Scientist: The target is UPF0102 protein DCZ12_08750, from a Gammaproteobacteria bacterium: MLKAKTTTIGKQAEKVALHYLTQQGLTLESQNFHSRWGEIDLIMRDHNATLIFVEVRSRKKSRYGNAASSVNITKQQKLIKTALVYLQKFKSPPNTRFDVIAIDHHTGDDLNAHIQWIQNAFESQG

The starting nanobody, numbered sequentially, is: QVQLVETGGGLVQPGGSLRLSCTASGFSSSMGVTTWYRQAPGKQRELVAVIFSRDGETNYTDSVRGRFTISRDNTKNMVYLQMNSLKPEDTAVYYCNVFGRNSWGQGTQVTVSS

Folding the sequences together gives this model.
């Protein structure tokens, strides 16, 4: 793999998000799933077998409105394309949704950073 | 809830063609990422084709690549599946779906038989 890895903060954020979502009752199906368009951070499953594609956002820029919690249209399409690559392996694909875990790190490098779980964060609008 | 309506199925001989249509009832200005699935008798539903409305990109399962074409008419807010060189194994109920939504239509039956 020639793609550069995220920073240490990015890796920590994914671990925090995974732990949080597991405590909420979700199970991990896959992480860091790659396609030619991008990567999905976490793929989780709920008790109804719904696949939940999770984008983890960990930026101090959350003070700039909802930028840290929102996913722009270009990124949304990359996530959808990557999710459809993942789903091609299923003969009977499950129900799906996209969630965001937004982790707001203030200047203190606090491991107890605020976690916001945004379910159904976006829909395919075109 | 948005309801999806599939039309265009029917009985056709091997080697024949059909065009399926997918439209949204209950109004949606966008069919974003539209997929076609099919379900043959006694089998699970499988992905057939996908189209991304934003950039027009398409993808197909290997068994239909080169024979089926998914397309979108932005002026009618409709998605089509053109099926050529049909084979008996294409016999199934075909469903369209908008990615990220938990709603399914009734489907349209395609039967390929001599």
């Amino acid at each position: 793999m020639l793609k550069a890895k995220t920073t240490t903060i990015g890796k920590q954020a994914e671990k925090v998000a995974l732990h949080y979502l597991t405590q909420q009752g979700l199970t991990l199906e896959s992480q860091n799933f790659h396609s030619r368009w991008g990567e999905i951070d976490l793929i989780m499953r709920d008790h109804n077998a719904t696949l939940i594609f999770v984008e983890v956002r960990s930026r101090k820029k959350s003070r700039y409105g909802n930028a840290a919690s929102s996913v722009n249209i270009t990124k949304q399409q990359k996530l959808i394309k990557t999710a459809l690559v993942y789903l091609q392996k299923f003969k009977s694909p499950p129900n799906t949704r996209f969630d965001v875990i937004a982790i707001d790190h203030h200047t203190g490098d606090d491991l107890n950073a605020h976690i916001q779980w945004i379910q159904n964060a976006f829909e395919s609008q075109g | 809830q948005v309801q999806l309506v599939e039309t265009g199925g029917g009985l056709v001989q091997p080697g024949g063609s059909l065009r399926l249509s997918c439209t949204a009832s209950g109004f949606s200005s966008s069919m974003g990422v539209t997929t076609w699935y099919r379900q043959a008798p006694g089998k699970q539903r499988e992905l057939v084709a996908v189209i991304f409305s934003r950039d027009g990109e398409t993808n197909y399962t290997d068994s239909v690549r080169g024979r089926f074409t998914i397309s979108r008419d932005n002026t009618k807010n409709m998605v089509y599946l053109q099926m050529n060189s049909l084979k008996p194994e294409d016999t199934a109920v075909y469903y369209c779906n908008v990615f990220g939504r938990n709603s399914w239509g009734q489907g349209t039956q395609v039967t390929v038989s001599s």

Colleague: All structures and binding outcomes here are computer predictions, not measurements.

Scientist: Does Arg54Tyr, in the binder's CDR2, cost affinity?

Colleague: Yes, predicted affinity drops. Arg54 rests against target Ile73, whereas the mutant finds no reliable pose. A rigid ring may fit poorly there. The starting design remains the incumbent.

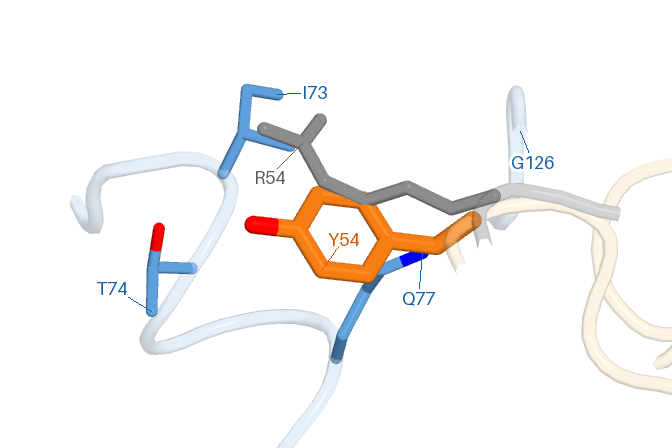
Arg54Tyr overlaid on the earlier pose near target Ile73 and Gln77, with the old side chain gray, the new orange and target residues blue. In every panel, a dashed line is a polar contact in that particular model; the text counts only contacts that most of the models share.

Scientist: Compare Asp55Asn, next door, with the incumbent. Which binds more tightly?

Colleague: The mutant, by prediction, so it takes over. Asp55's salt bridge to target Lys81 gives way to a hydrogen bond with target Gln77, plausibly a good partner for a neutral amide. Binder Asp62 also gains a salt bridge to target Arg36.

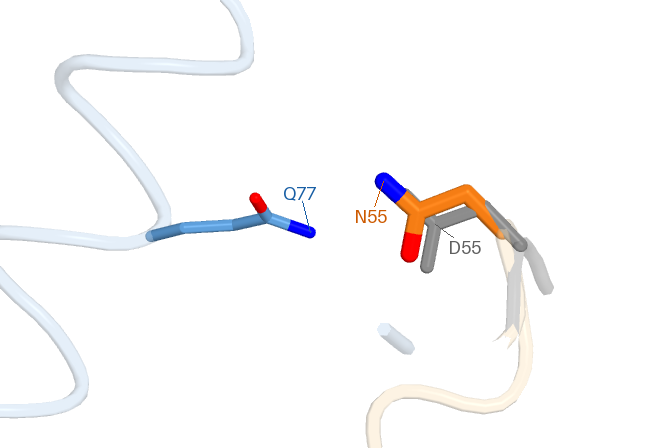
Asp55Asn beside target Gln77, with the old binder overlaid on the new pose.

Scientist: Does Phe99Trp, in CDR3, favour binding?

Colleague: It disfavours predicted binding and is dropped. Phe99 nestles among target Ile80, Ala83, Leu84, Leu87 and Phe98. The larger indole reaches target Phe53 and Thr96, but loses Leu87 and a backbone hydrogen bond to Ser124, possibly a poor trade here.

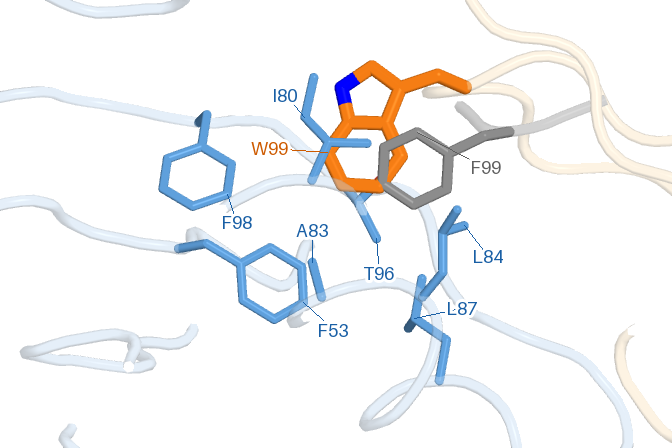
Phe99Trp among target Phe53, Ile80, Leu84 and Phe98.

Scientist: Is Phe52Arg, in CDR2, harmful or helpful?

Colleague: Very harmful in the model, so Phe52 stays. Its ring lies against Gln77, Ile80 and Lys81 on a target helix. Arginine yields no dependable pose, perhaps because it replaces a flat, nonpolar surface with a positive charge beside Lys81.

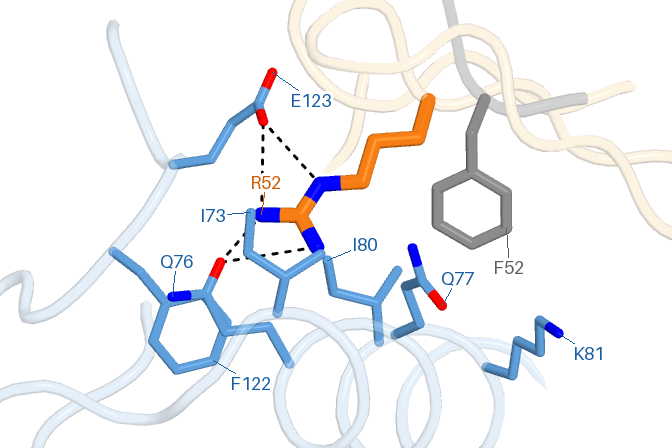
Phe52Arg near target Gln77, Ile80 and Lys81.

Scientist: What do Phe52Tyr, Arg54Lys and Asn59Arg do together in CDR2?

Colleague: Negative, strongly so by prediction. Phe52's helix contacts, Arg54's with target Ile73 and Asn59's with target Lys81 give way to an uncertain pose. No single edit can be blamed, and none is kept.

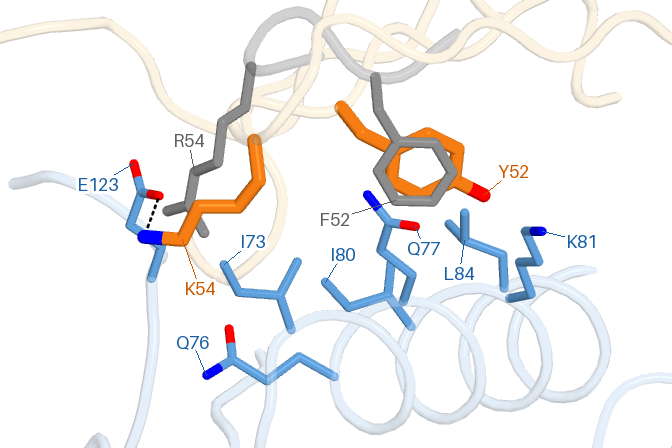
Phe52Tyr and Arg54Lys near target Ile73, Gln77, Ile80 and Lys81.

Scientist: Does the Phe52Ile mutant lose affinity?

Colleague: Yes, the predicted loss is large, and Phe52 stays. No convincing complex forms. Isoleucine is nonpolar too, but its branched shape presumably cannot cover the target helix as the ring does.

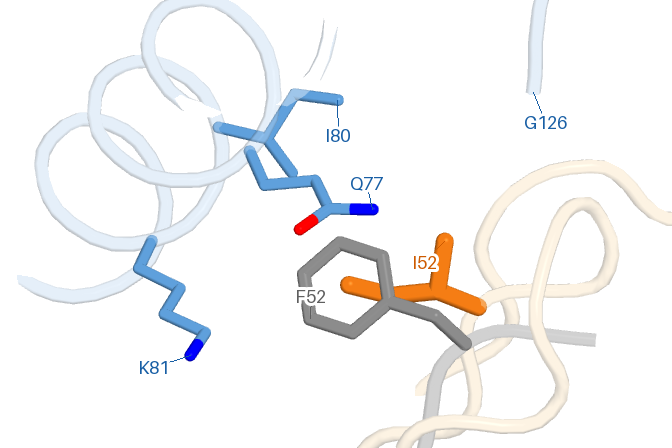
Phe52Ile near target Gln77, Ile80 and Lys81.

Scientist: Which binds more tightly, Phe52Gln or the incumbent?

Colleague: The incumbent, by a wide computed margin. Glutamine could in principle hydrogen-bond to target Gln77, but no reliable pose emerges. A flexible, polar side chain seems a poor substitute against target Ile80.

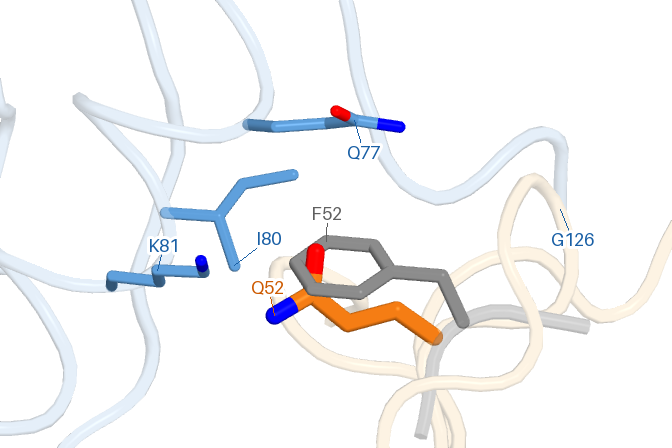
Phe52Gln near target Gln77, Ile80 and Lys81.

Scientist: Does Thr58Ala, also in CDR2, favour binding or disfavour it?

Colleague: It favours predicted binding and joins the incumbent. Neither residue touches the target consistently, so any effect is probably indirect. Binder Val33 gains contact with target Gln125 and binder Leu47 with target Leu84, while Phe99 loses target Ala83.

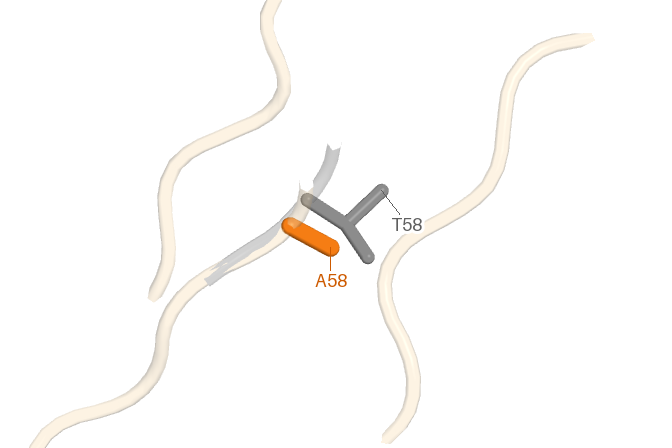
Thr58Ala, with no target residue close enough to draw.

Scientist: Are Arg54Leu, Phe99Trp and CDR3's Arg101Lys together harmful or helpful?

Colleague: Helpful, the model says, and all are carried forward. Leu54 keeps nonpolar contact with target Ile73 but gives up arginine's hydrogen bonds to target Gly126. Trp99 loses target Leu87 and Ser124 while adding Phe53, Ala83, Thr96 and Arg97, and binder Gly100 gains a backbone hydrogen bond to Thr96. Lys101 only grazes the target, as Arg101 does. Since Phe99Trp alone fares worse earlier, context seems to matter, and the credit cannot be divided.

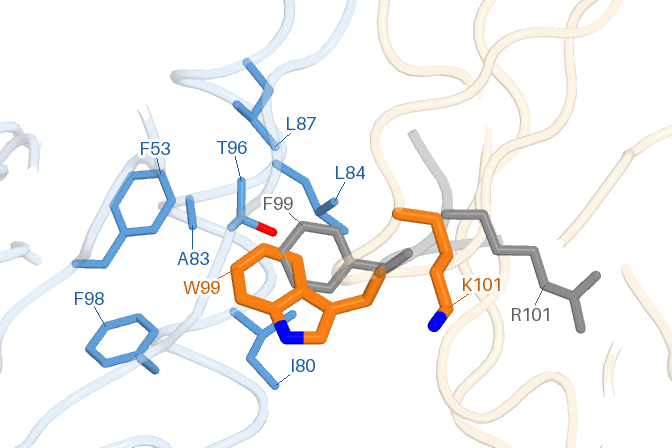
Phe99Trp and Arg101Lys, with target Phe53, Ile80, Leu84, Thr96 and Phe98.

Scientist: What is the effect of Phe52Asn and Asn59Gly with CDR3's Gly100Tyr?

Colleague: Sharply negative, as predicted, so the incumbent stands. It has the ring at 52, Asn59 hydrogen-bonded to target Lys81, and Gly100 bonded to target Thr96; the mutant has no trustworthy pose. Losing Phe52 might suffice, but the edits are not separated.

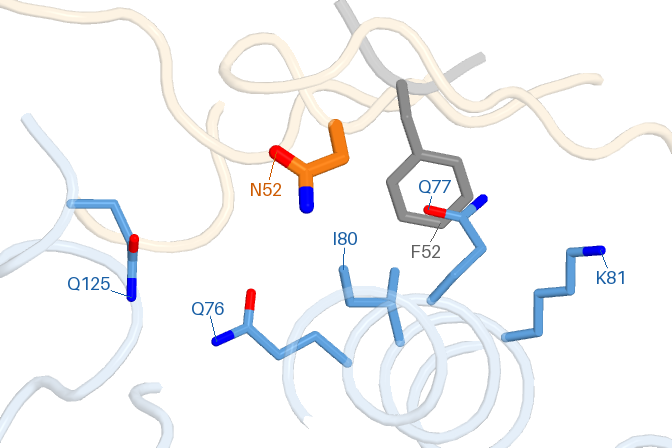
Phe52Asn near target Gln77, Ile80 and Lys81.

Scientist: Does Asn59Lys lose affinity?

Colleague: Yes, heavily in the prediction, and it is discarded. Asn59 hydrogen-bonds to target Lys81, while the mutant settles nowhere convincingly. A long, positive side chain might both crowd and repel that lysine.

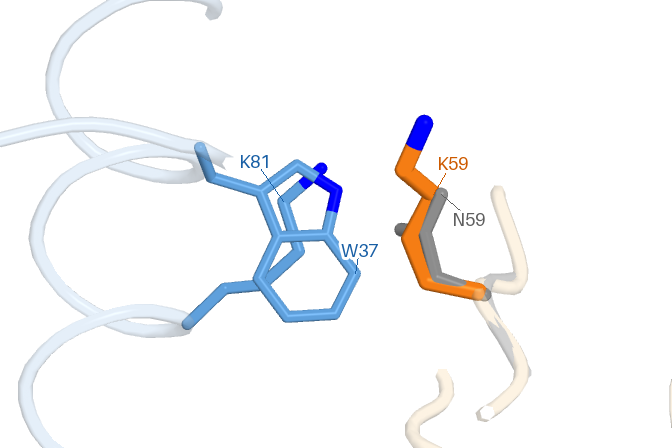
Asn59Lys overlaid on the earlier pose near target Trp37 and Lys81.

Scientist: Between Trp99Gln and the incumbent, which binds more tightly?

Colleague: The incumbent is expected to, by far. Trp99 fills a largely nonpolar patch between the target's helix and strands. Glutamine gives no credible pose, probably being too small and polar for that patch.

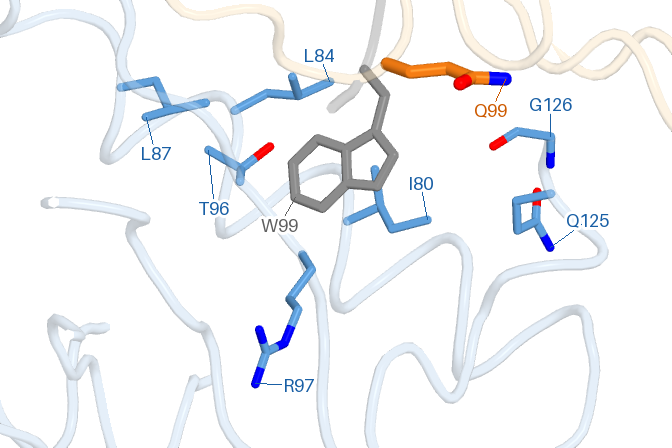
Trp99Gln overlaid on the earlier pose near target Ile80, Leu84 and Thr96.

Scientist: Does Asn59Met favour binding?

Colleague: It strongly disfavours modelled binding and is dropped. Methionine still touches target Lys81, but the hydrogen bond goes and the binder shifts. Framework Tyr37 loses its hydrogen bond to target Leu84's backbone and its contact with Gln88. Long side chains may fit badly at 59 even without a charge.

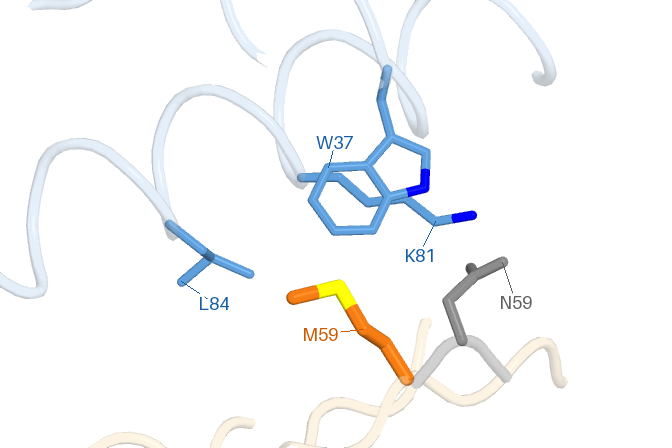
Asn59Met near target Trp37, Lys81 and Leu84.

Scientist: Is combining CDR1's Thr35Tyr, Phe52Lys and CDR3's Ser103Thr harmful or helpful?

Colleague: Severely harmful, by prediction, and none is kept. Thr35 only brushes target Leu84, and Ser103 has no lasting contact. The mutant's pose is unresolved. Replacing Phe52 with a positive charge is a likely culprit, though bulk at 35 could contribute.

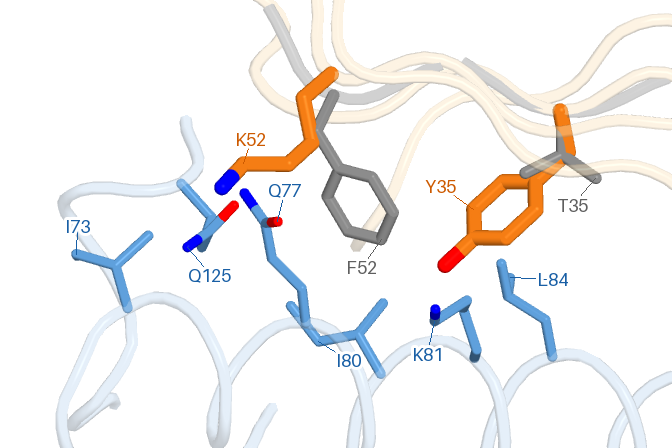
Phe52Lys and Thr35Tyr overlaid on the earlier pose near target Ile80, Lys81 and Leu84.

Scientist: And the effect of Phe52Trp?

Colleague: Negative, with a large predicted loss, so Phe52 remains. Tryptophan keeps target Ile80 but loses Gln77 and Lys81. The binder shifts, its framework gaining contacts with target Lys91 and Pro93 while Tyr37 lets go of Leu84 and Gln88. Size apparently matters as well as aromatic character.

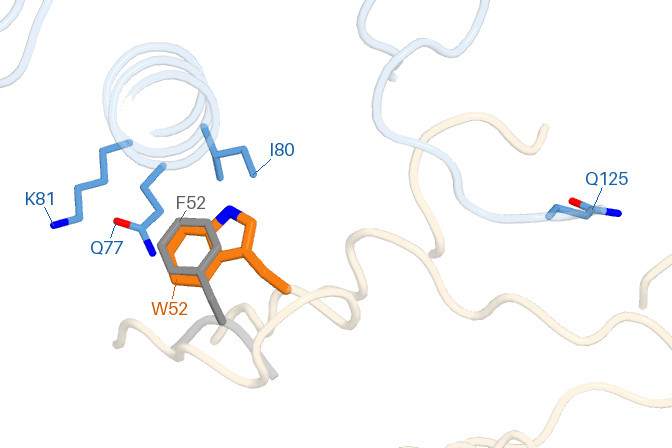
Phe52Trp near target Gln77, Ile80 and Lys81.

Scientist: Does Asn102Gly, in CDR3, cost affinity?

Colleague: No, predicted affinity rises, and this becomes the incumbent. Glycine gives up asparagine's contact with target Pro94 and its packing against Asn95, but keeps the backbone hydrogen bond to Asn95. Extra backbone freedom might help; the contacts alone do not explain the gain.

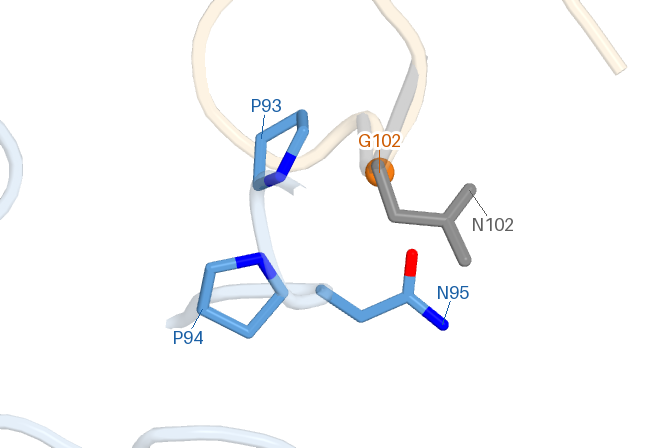
Asn102Gly beside target Pro93, Pro94 and Asn95.

Scientist: Compare the incumbent with a mutant carrying Leu54Arg, Trp99Phe and Gly102Asn. Which binds more tightly?

Colleague: The incumbent, by a large predicted margin. These reversions restore contact with target Gly126 at 54 and the bond to target Ser124 at 99. But Phe99 does not reach target Phe53, Thr96 or Arg97, and Asn102 merely skims target Asn95. That supports Leu54, Trp99 and Gly102 as a set.

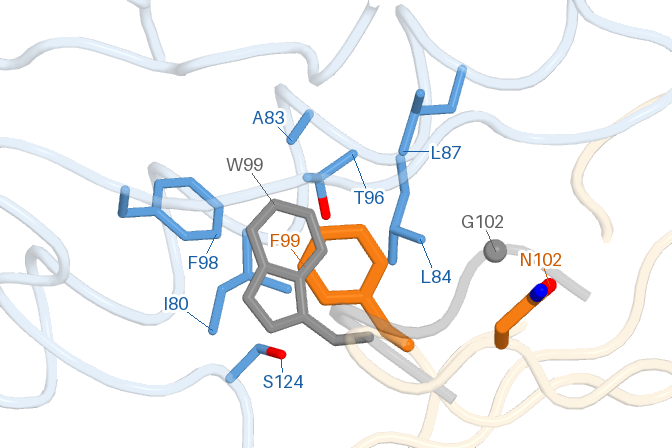
Trp99Phe and Gly102Asn, with target Ile80, Leu84, Phe98 and Ser124.

Scientist: Does Asn59Gly, with Asn97His and Ser103Gly in CDR3, favour binding?

Colleague: It does in the prediction, and all are kept. Gly59 surrenders the hydrogen bond to target Lys81, while binder Glu57 regains a salt bridge to that lysine. His97 meets target Pro93, where Asn97 has no stable contact, and position 103 still only grazes that proline. A ring against proline and room near Lys81 could both help, but neither is isolated.

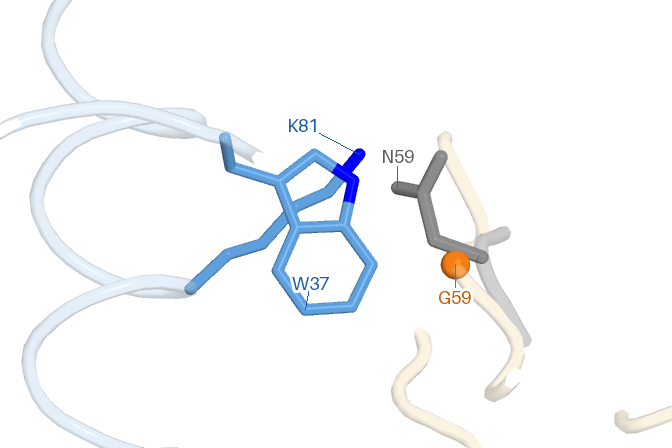
Asn59Gly near target Trp37 and Lys81.

Scientist: Which design is best overall?

Colleague: That last mutant, predicted to bind far better than the start, with a confidently modelled interface. It carries Arg54Leu, Asp55Asn, Thr58Ala, Asn59Gly, Asn97His, Phe99Trp, Arg101Lys, Asn102Gly and Ser103Gly: QVQLVETGGGLVQPGGSLRLSCTASGFSSSMGVTTWYRQAPGKQRELVAVIFSLNGEAGYTDSVRGRFTISRDNTKNMVYLQMNSLKPEDTAVYYCHVWGKGGWGQGTQVTVSS

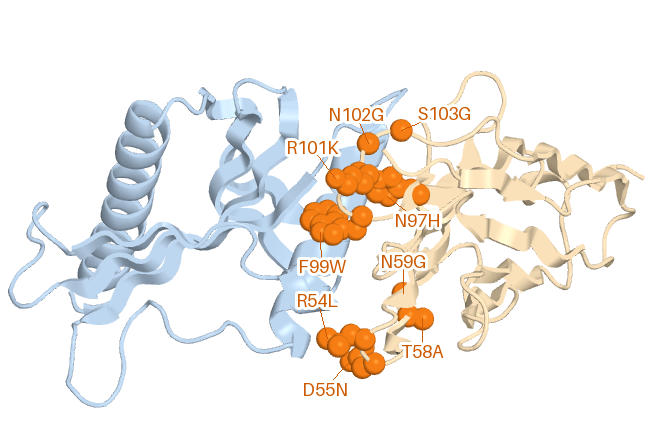
The final complex, target pale blue and binder pale orange, with side chains changed from the start as orange spheres.

Scientist: So what does this target want from a binder?

Colleague: The predictions favour nonpolar cover for the target helix around Ile80 and Leu84. Binder position 52 wants phenylalanine: every replacement tried, alone or combined, fares far worse. Position 99 wants a large aromatic, with tryptophan preferred alongside Leu54 and Gly102. Framework Tyr37 and Leu47 hold target Leu84 and Gln88, and Leu54 covers target Ile73.

Around that core, they favour neutral Asn55 for target Gln77, acidic Glu57 and Asp62 for target Lys81 and Arg36, and backbone bonding from Gly100 to target Thr96. His97 and framework Trp104 meet target Pro93. Small residues suit 58, 59 and 102. They argue against tyrosine at 54, glutamine at 99, long side chains at 59, and added positive charge beside target Lys81.